# Nanobody design against a Corynebacterium LuxR family transcriptional regulator

Target: MSVPEKALSVPALSKRELEVVLTWLTSVSKREVGKLLGVSEDTVRTHIARVRGKYMSVGRPASTKSDLMLRLMQDGFFDHRNA

Starting nanobody, numbered sequentially like the target: QVKLEESGGGLVQAGRSLRLSCAASEHIANFLWVGWFRQAPGKERESVAVIFNLAVSISYADSVKGRFTISRDNAKKTLYLQMNSLKPEDTAVYYCAALRLFIDLGISWGQGTQVTVSS

The predicted pose of the binder on its target:
């Protein structure tokens, strides 16, 4: 059985999920993300978990922060170049 | 690289108003989020008011709701904080900070402006 080659399946991330996860990728802790965005640390954890779950559901797991960064860059949510 | 510079701080009597400005080196609409933060002596820095450009929403700390208003002038690359009905508890260094949309840069912080509210 061959795995079909297909275009990357981009999960439907909410605008709030993007705000949380992209802030987290700036190397700040989840606690600091909560303080920056005015939400609890548990809310931050929940949003990150939802994003990871959405990537898993499209067959593109993001179990580490580095994996998640790669997924978001591949999908055009994040550019790694220094300005 | 984003540069942010706060102005408009000072000493003000309780019950009075003050407007802070944050001059940015690029358009406010280019940020994923941009906002005002404050740190009082001996306390952790806290968010005061944040504009979320992607979600098109504004968040306020409970302690400032109804008294403070965040706004922007994108053409002037300026973020504002209108602070009404000031209380001694609002005394802090106020910072603006932003994260650029779609750019792998860290969070940019201004150097801060002191606000002191006397009773």

All structures and binding outcomes here are computed predictions, with no affinity measurements behind them.

## Mutant 1

Problem: The starting nanobody is the first template. Is mutating its Leu32 to Gln and Ser59 to Ile a gain or a loss for binding?

Solution: A large predicted loss. In the template, CDR1's Leu32 rests against the target's Glu19 and Leu22, while CDR2's Ser59 only grazes target Leu37. The mutant has no reliable pose. Polar glutamine may suit the contact with Leu22 poorly, but the two mutations cannot be separated.

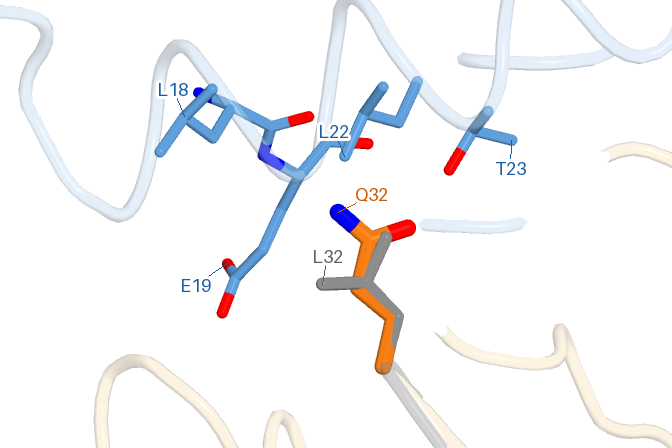
Leu32 (gray) to Gln (orange), laid onto the template's pose, near target Leu18, Glu19, Leu22 and Thr23 (blue). Here and below, any dashes link polar atoms that lie close in one sampled model; the discussion ignores those that don't recur across predictions.

## Mutant 2

Problem: Would Phe52 to Thr with Leu54 to Asn be a step backward?

Solution: Yes, predicted binding worsens sharply. In CDR2, Phe52 lies against target Glu19 and Leu37, and Leu54 against target Lys15, Leu18 and Glu19. With both made polar, the binder's placement becomes uncertain, plausibly because it loses nonpolar surface.

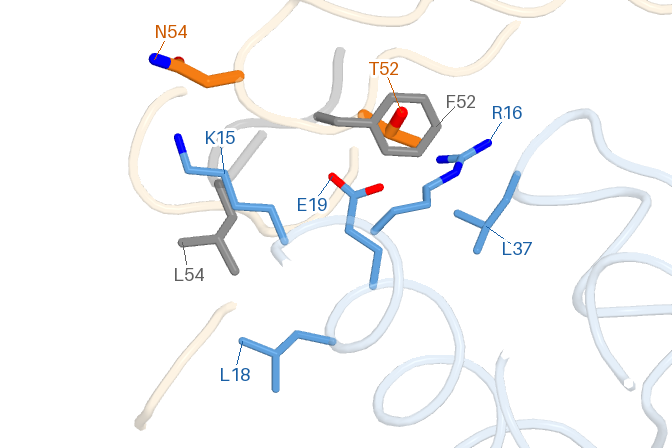
Phe52 to Thr and Leu54 to Asn, with target Lys15, Leu18, Glu19 and Leu37.

## Mutant 3

Problem: Does Phe52 to Tyr reduce affinity?

Solution: Yes, predicted affinity falls steeply. Tyrosine keeps the ring that meets target Glu19 and Leu37, yet no dependable pose emerges. The added hydroxyl may be costly to accommodate, since burying a polar group means stripping away its water.

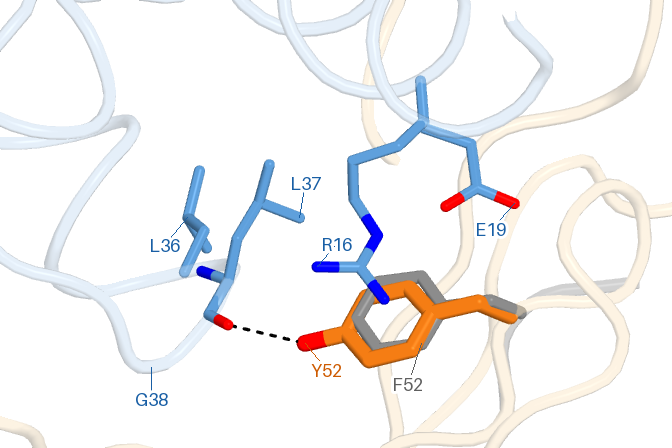
Phe52 to Tyr, with target Arg16, Glu19 and Leu37.

## Mutant 4

Problem: Rank Leu54 to Ala against the template: which binds more strongly?

Solution: The template, by prediction. Alanine still touches target Lys15 and Glu19, and makes a backbone hydrogen bond to Glu19, but it does not reach Leu18. The longer leucine probably covers this part of the target helix better.

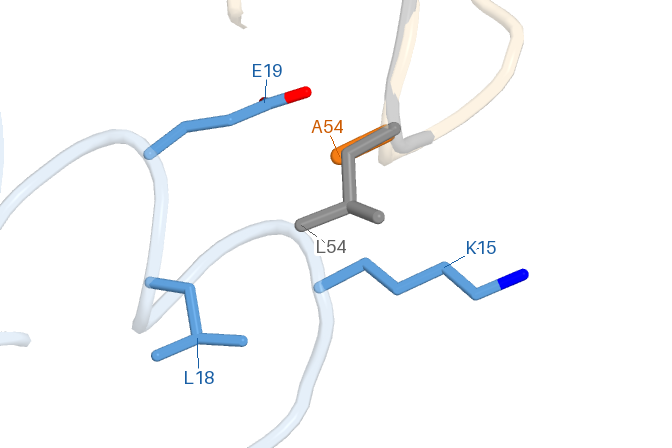
Leu54 to Ala, with target Lys15, Leu18 and Glu19.

## Mutant 5

Problem: If the Ala55 to Ile mutant were built, would it beat the template?

Solution: Probably not; it is predicted to fall far short. Ala55, in CDR2, makes a backbone hydrogen bond to target Glu19. With isoleucine, the complex cannot be modelled with confidence. A bulky, branched side chain may crowd that close approach.

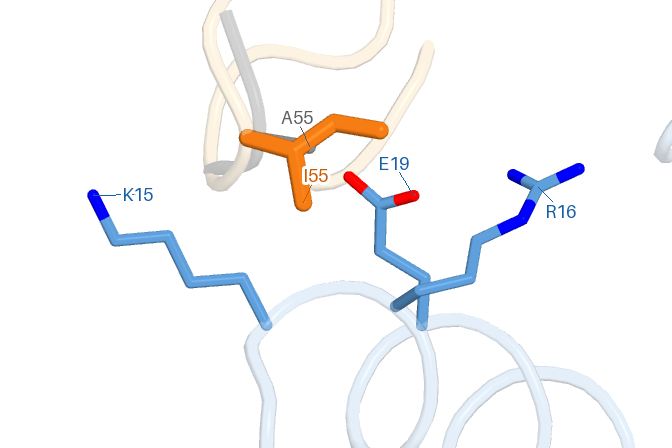
Ala55 to Ile, with target Lys15, Arg16 and Glu19.

## Mutant 6

Problem: Should we worry about Leu32 to Asn combined with Phe102 to Tyr?

Solution: Yes, binding is predicted to worsen greatly. Leu32 contacts target Glu19 and Leu22, while CDR3's Phe102 leans on target Phe77 and forms a backbone-to-backbone hydrogen bond with Asp79. The mutant finds no clear pose. Both mutations add polarity at nonpolar contacts, and either could be responsible.

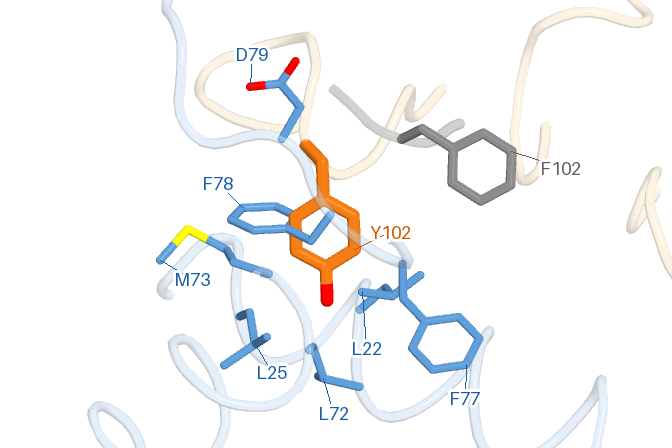
Phe102 to Tyr, laid onto the template's pose, with target Phe77, Phe78 and Asp79.

## Mutant 7

Problem: In your view, is Phe52 to Asn with Phe102 to Tyr a gain or a loss?

Solution: A heavy loss, in the prediction. No trustworthy arrangement replaces the contacts of Phe52 with target Glu19 and Leu37, or of Phe102 with target Phe77 and Asp79. Asparagine removes a ring whereas tyrosine keeps one, but this pair cannot show which matters.

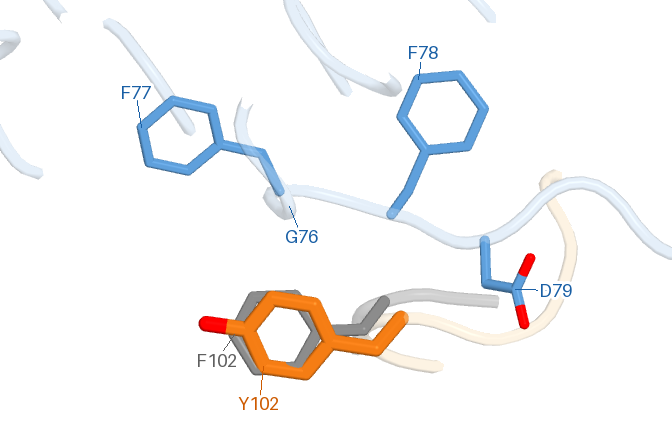
Phe102 to Tyr, with target Phe77, Phe78 and Asp79.

## Mutant 8

Problem: Would Leu99 to Ala set this binder back?

Solution: Yes, modelled binding worsens. Leu99, in CDR3, sits against target Thr23 and Thr26, whereas alanine keeps no lasting contact. The binder's Trp33 also loses target Leu37, and its Leu54 loses target Leu18. Leu99 therefore seems to help seat the wider interface.

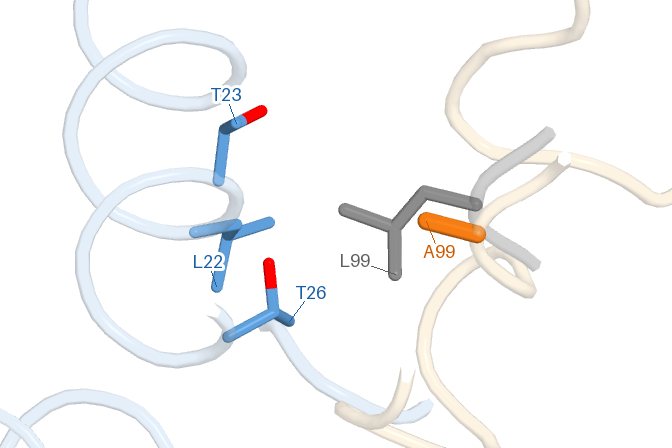
Leu99 to Ala, with target Leu22, Thr23 and Thr26.

## Mutant 9

Problem: Does Phe52 to Asn alone lower affinity?

Solution: Yes, computed affinity drops a long way. The pose becomes unreliable, probably because a small amide cannot replace the ring against target Glu19 and Leu37. This mutation is enough to account for Mutant 7 without any help from binder Tyr102.

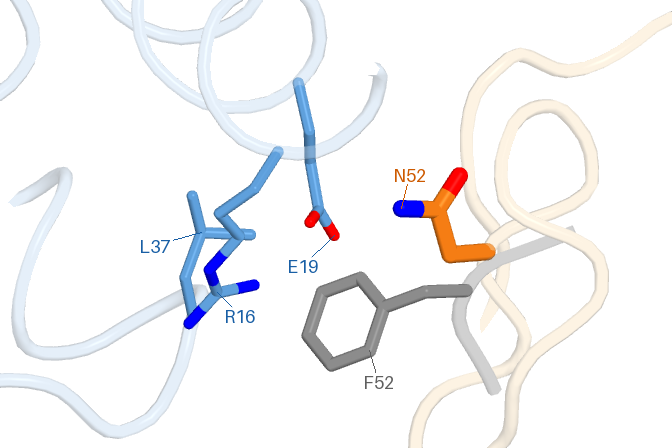
Phe52 to Asn, with target Arg16, Glu19 and Leu37.

## Mutant 10

Problem: Which binds more strongly, the template or a mutant with Leu54 to Tyr and Leu99 to Phe?

Solution: The template is predicted to be far stronger. Leu54 fits against target Lys15, Leu18 and Glu19, and Leu99 against target Thr23 and Thr26. With rings at both positions, no convincing complex forms. One or both may be too bulky for the helix surface.

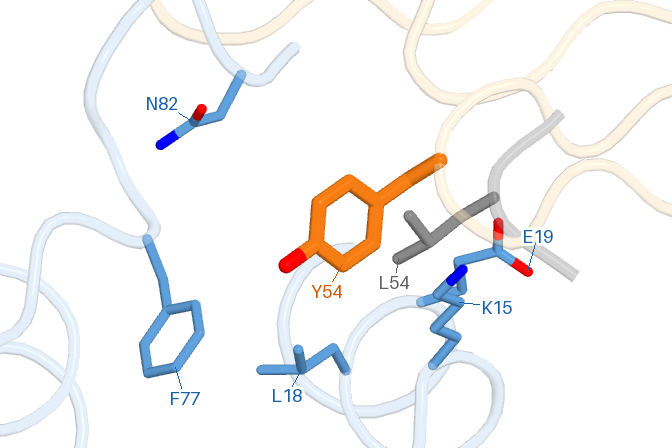
Leu54 to Tyr, with target Lys15, Leu18 and Glu19.

## Mutant 11

Problem: Would a mutant carrying Phe52 to Tyr and Ala55 to Thr outperform the template?

Solution: Probably not; its predicted binding is much poorer. Both original residues meet target Glu19, Phe52 also touches Leu37, and the mutant's position is unresolved. Binder Tyr52 already has this effect alone, so little can be learned about threonine.

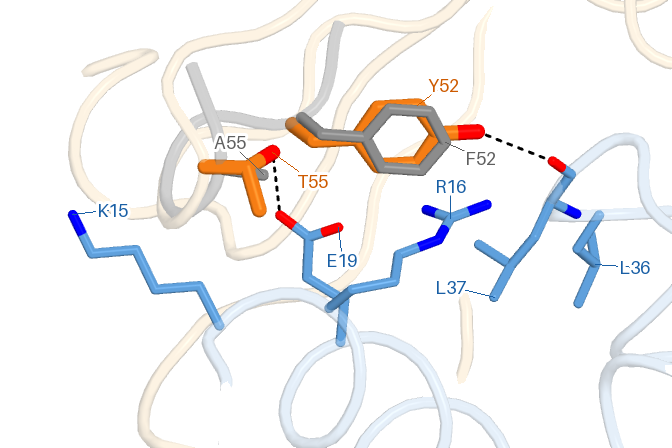
Phe52 to Tyr and Ala55 to Thr, with target Arg16, Glu19 and Leu37.

## Mutant 12

Problem: Is Leu32 to Pro with Leu99 to Ile cause for concern?

Solution: Yes, binding is expected to suffer badly. The leucines cover target Glu19, Leu22, Thr23 and Thr26 between them, and the mutant lacks a credible pose. Proline restricts the backbone and isoleucine branches close to it, so either could disturb the fit despite being nonpolar.

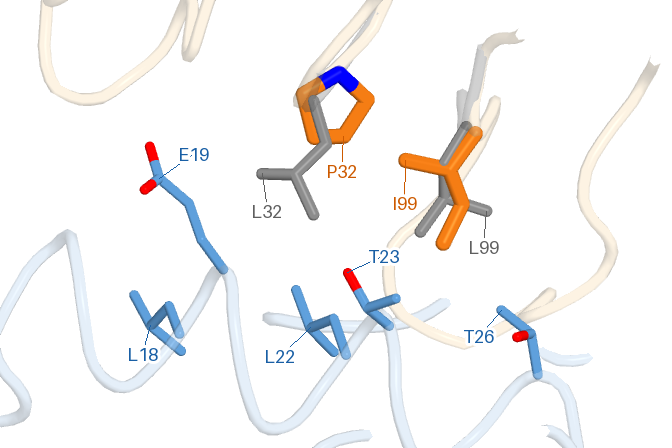
Leu99 to Ile and Leu32 to Pro, laid onto the template's pose, with target Glu19, Leu22, Thr23 and Thr26.

## Mutant 13

Problem: Would you call Ala55 to Ser with Phe102 to Lys a gain or a loss?

Solution: A predicted gain. Ser55 keeps the backbone hydrogen bond to target Glu19 and adds another through its hydroxyl. Lys102 gives up the contact with target Phe77 and the backbone bond to Asp79, merely brushing Asp79 and Asn82. A small hydrogen-bond donor plausibly suits the glutamate, though neither mutation is tested alone. Both enter the template.

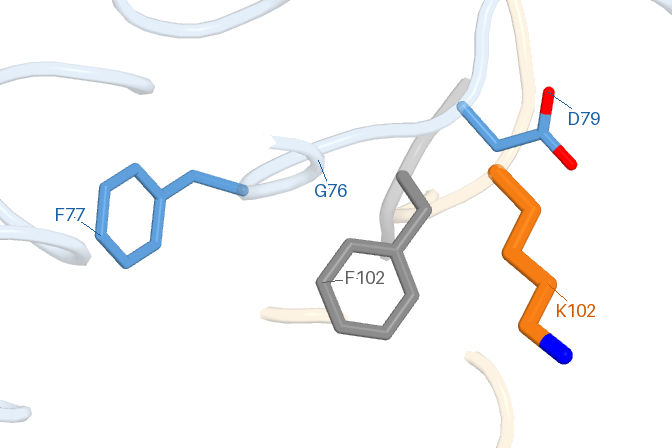
Phe102 to Lys, with target Gly76, Phe77 and Asp79.

## Mutant 14

Problem: On this template, would Phe52 to Tyr with Ile103 to His be a step backward?

Solution: Yes, a large one by prediction. Tyr52 retains the contacts with target Glu19 and Leu37 and hydrogen-bonds to the Leu37 backbone. In CDR3, Ile103 only skims target Asp79, whereas His103 makes a backbone-to-backbone bond with it. These added bonds do not explain the decline, although it agrees with the earlier results for binder Tyr52.

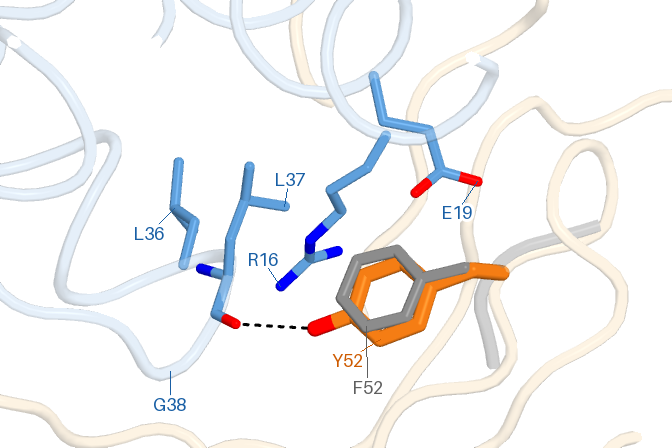
Phe52 to Tyr, with target Glu19, Leu37 and Gly38.

## Mutant 15

Problem: Does Phe52 to Tyr with Leu54 to His reduce affinity?

Solution: Yes, modelled affinity decreases greatly. In the template, these positions cover target Lys15, Leu18, Glu19 and Leu37, with a backbone bond from Leu54 to Glu19. The mutant cannot be placed reliably. Binder Tyr52 may be sufficient cause, leaving histidine's effect unknown.

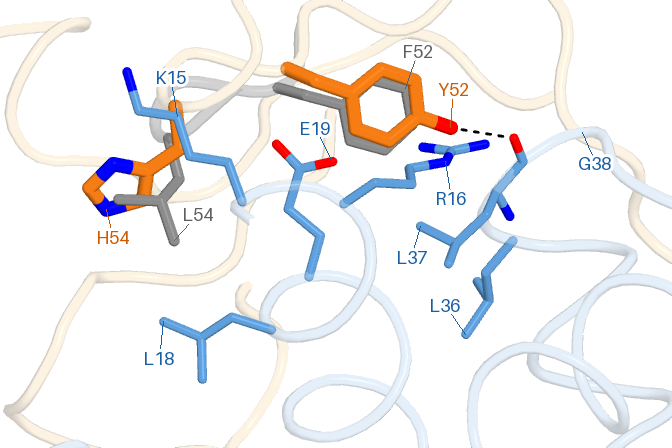
Phe52 to Tyr and Leu54 to His, with target Lys15, Leu18, Glu19 and Leu37.

## Mutant 16

Problem: Rank Leu32 to Val against the template: which binds more strongly?

Solution: The mutant is predicted to be stronger. Valine keeps the contact with target Glu19 but releases Leu22, which binder Leu99 now touches while losing target Thr26. Binder Leu54 also loses target Leu18. A shorter nonpolar side chain may let the loops settle differently, but the contacts alone do not explain the gain. Val32 joins the template.

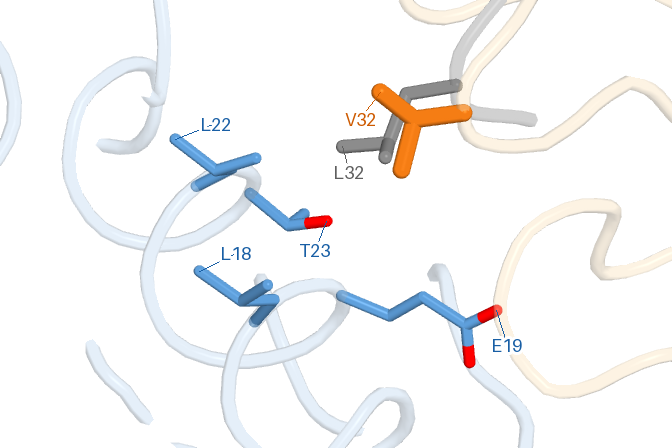
Leu32 to Val, with target Glu19, Leu22 and Thr23.

## Mutant 17

Problem: If built, would a mutant with Asn53 to Leu and Ile103 to Pro beat the template?

Solution: Most likely yes, going by the prediction. In CDR2, Leu53 only grazes target Glu19, as asparagine does. Ile103 lightly touches target Asp79 and Arg81, while proline has no persistent contact. No new contact accounts for the gain; proline may stiffen CDR3, but neither mutation is isolated. Both are kept.

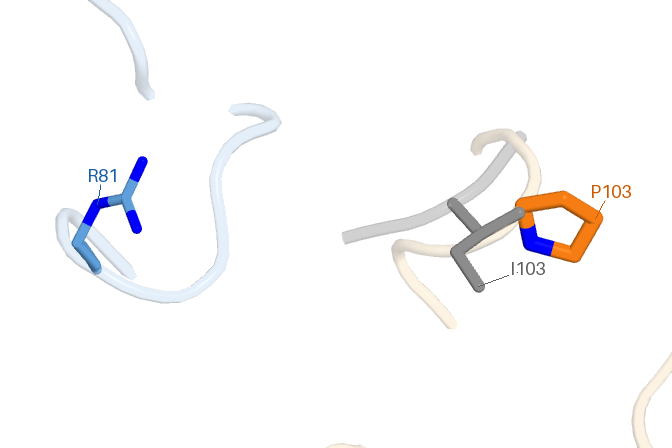
Ile103 to Pro, with target Arg81.

## What this target wants from a binder

Mutant 17 is the best design overall, with a confidently modelled interface and predicted binding far better than the start. It carries Val32, Leu53, Ser55, Lys102 and Pro103.

Final sequence: QVKLEESGGGLVQAGRSLRLSCAASEHIANFVWVGWFRQAPGKERESVAVIFLLSVSISYADSVKGRFTISRDNAKKTLYLQMNSLKPEDTAVYYCAALRLKPDLGISWGQGTQVTVSS

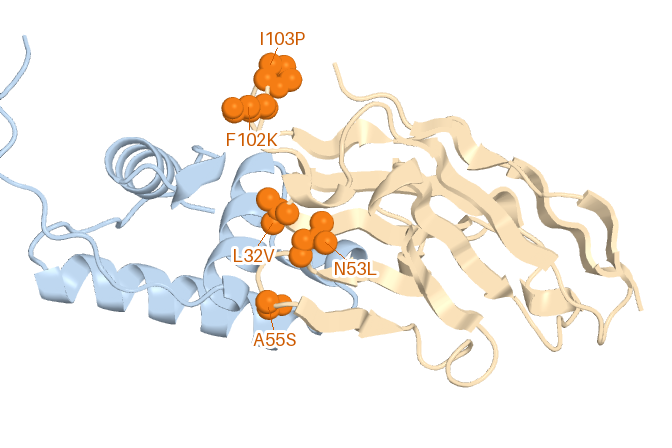
The final complex, with the target pale blue, the binder pale orange and the mutated side chains as orange spheres.

The predictions favor nonpolar cover along the target helix from Lys15 to Thr26, with hydrogen bonds to its Glu19 and Thr23. In the binder, that means phenylalanine at 52, against target Arg16, Glu19 and Leu37, and leucine at 54 and 99. Compact, nonpolar valine suits position 32. Position 55 appears to need a small side chain, with serine able to bond to target Glu19. Binder position 102 can do without its ring, and 103 without steady contact.

Several unmutated binder residues also carry the modelled interface. Trp33 hydrogen-bonds to target Thr23 and touches Leu37. Leu105 lies against target Leu22, Leu25, Thr26 and Phe78, and Ile107 against Thr26. From the framework, Phe37 and Trp109 cover target Leu36, and Glu44 forms a salt bridge with target Lys35.

The predictions argue against polar replacements at binder position 52, even tyrosine, against alanine at 54 or 99, and against isoleucine at 55. Polar residues or proline at 32, and rings at 54 or 99, are also suspect, though they appear only in paired mutations.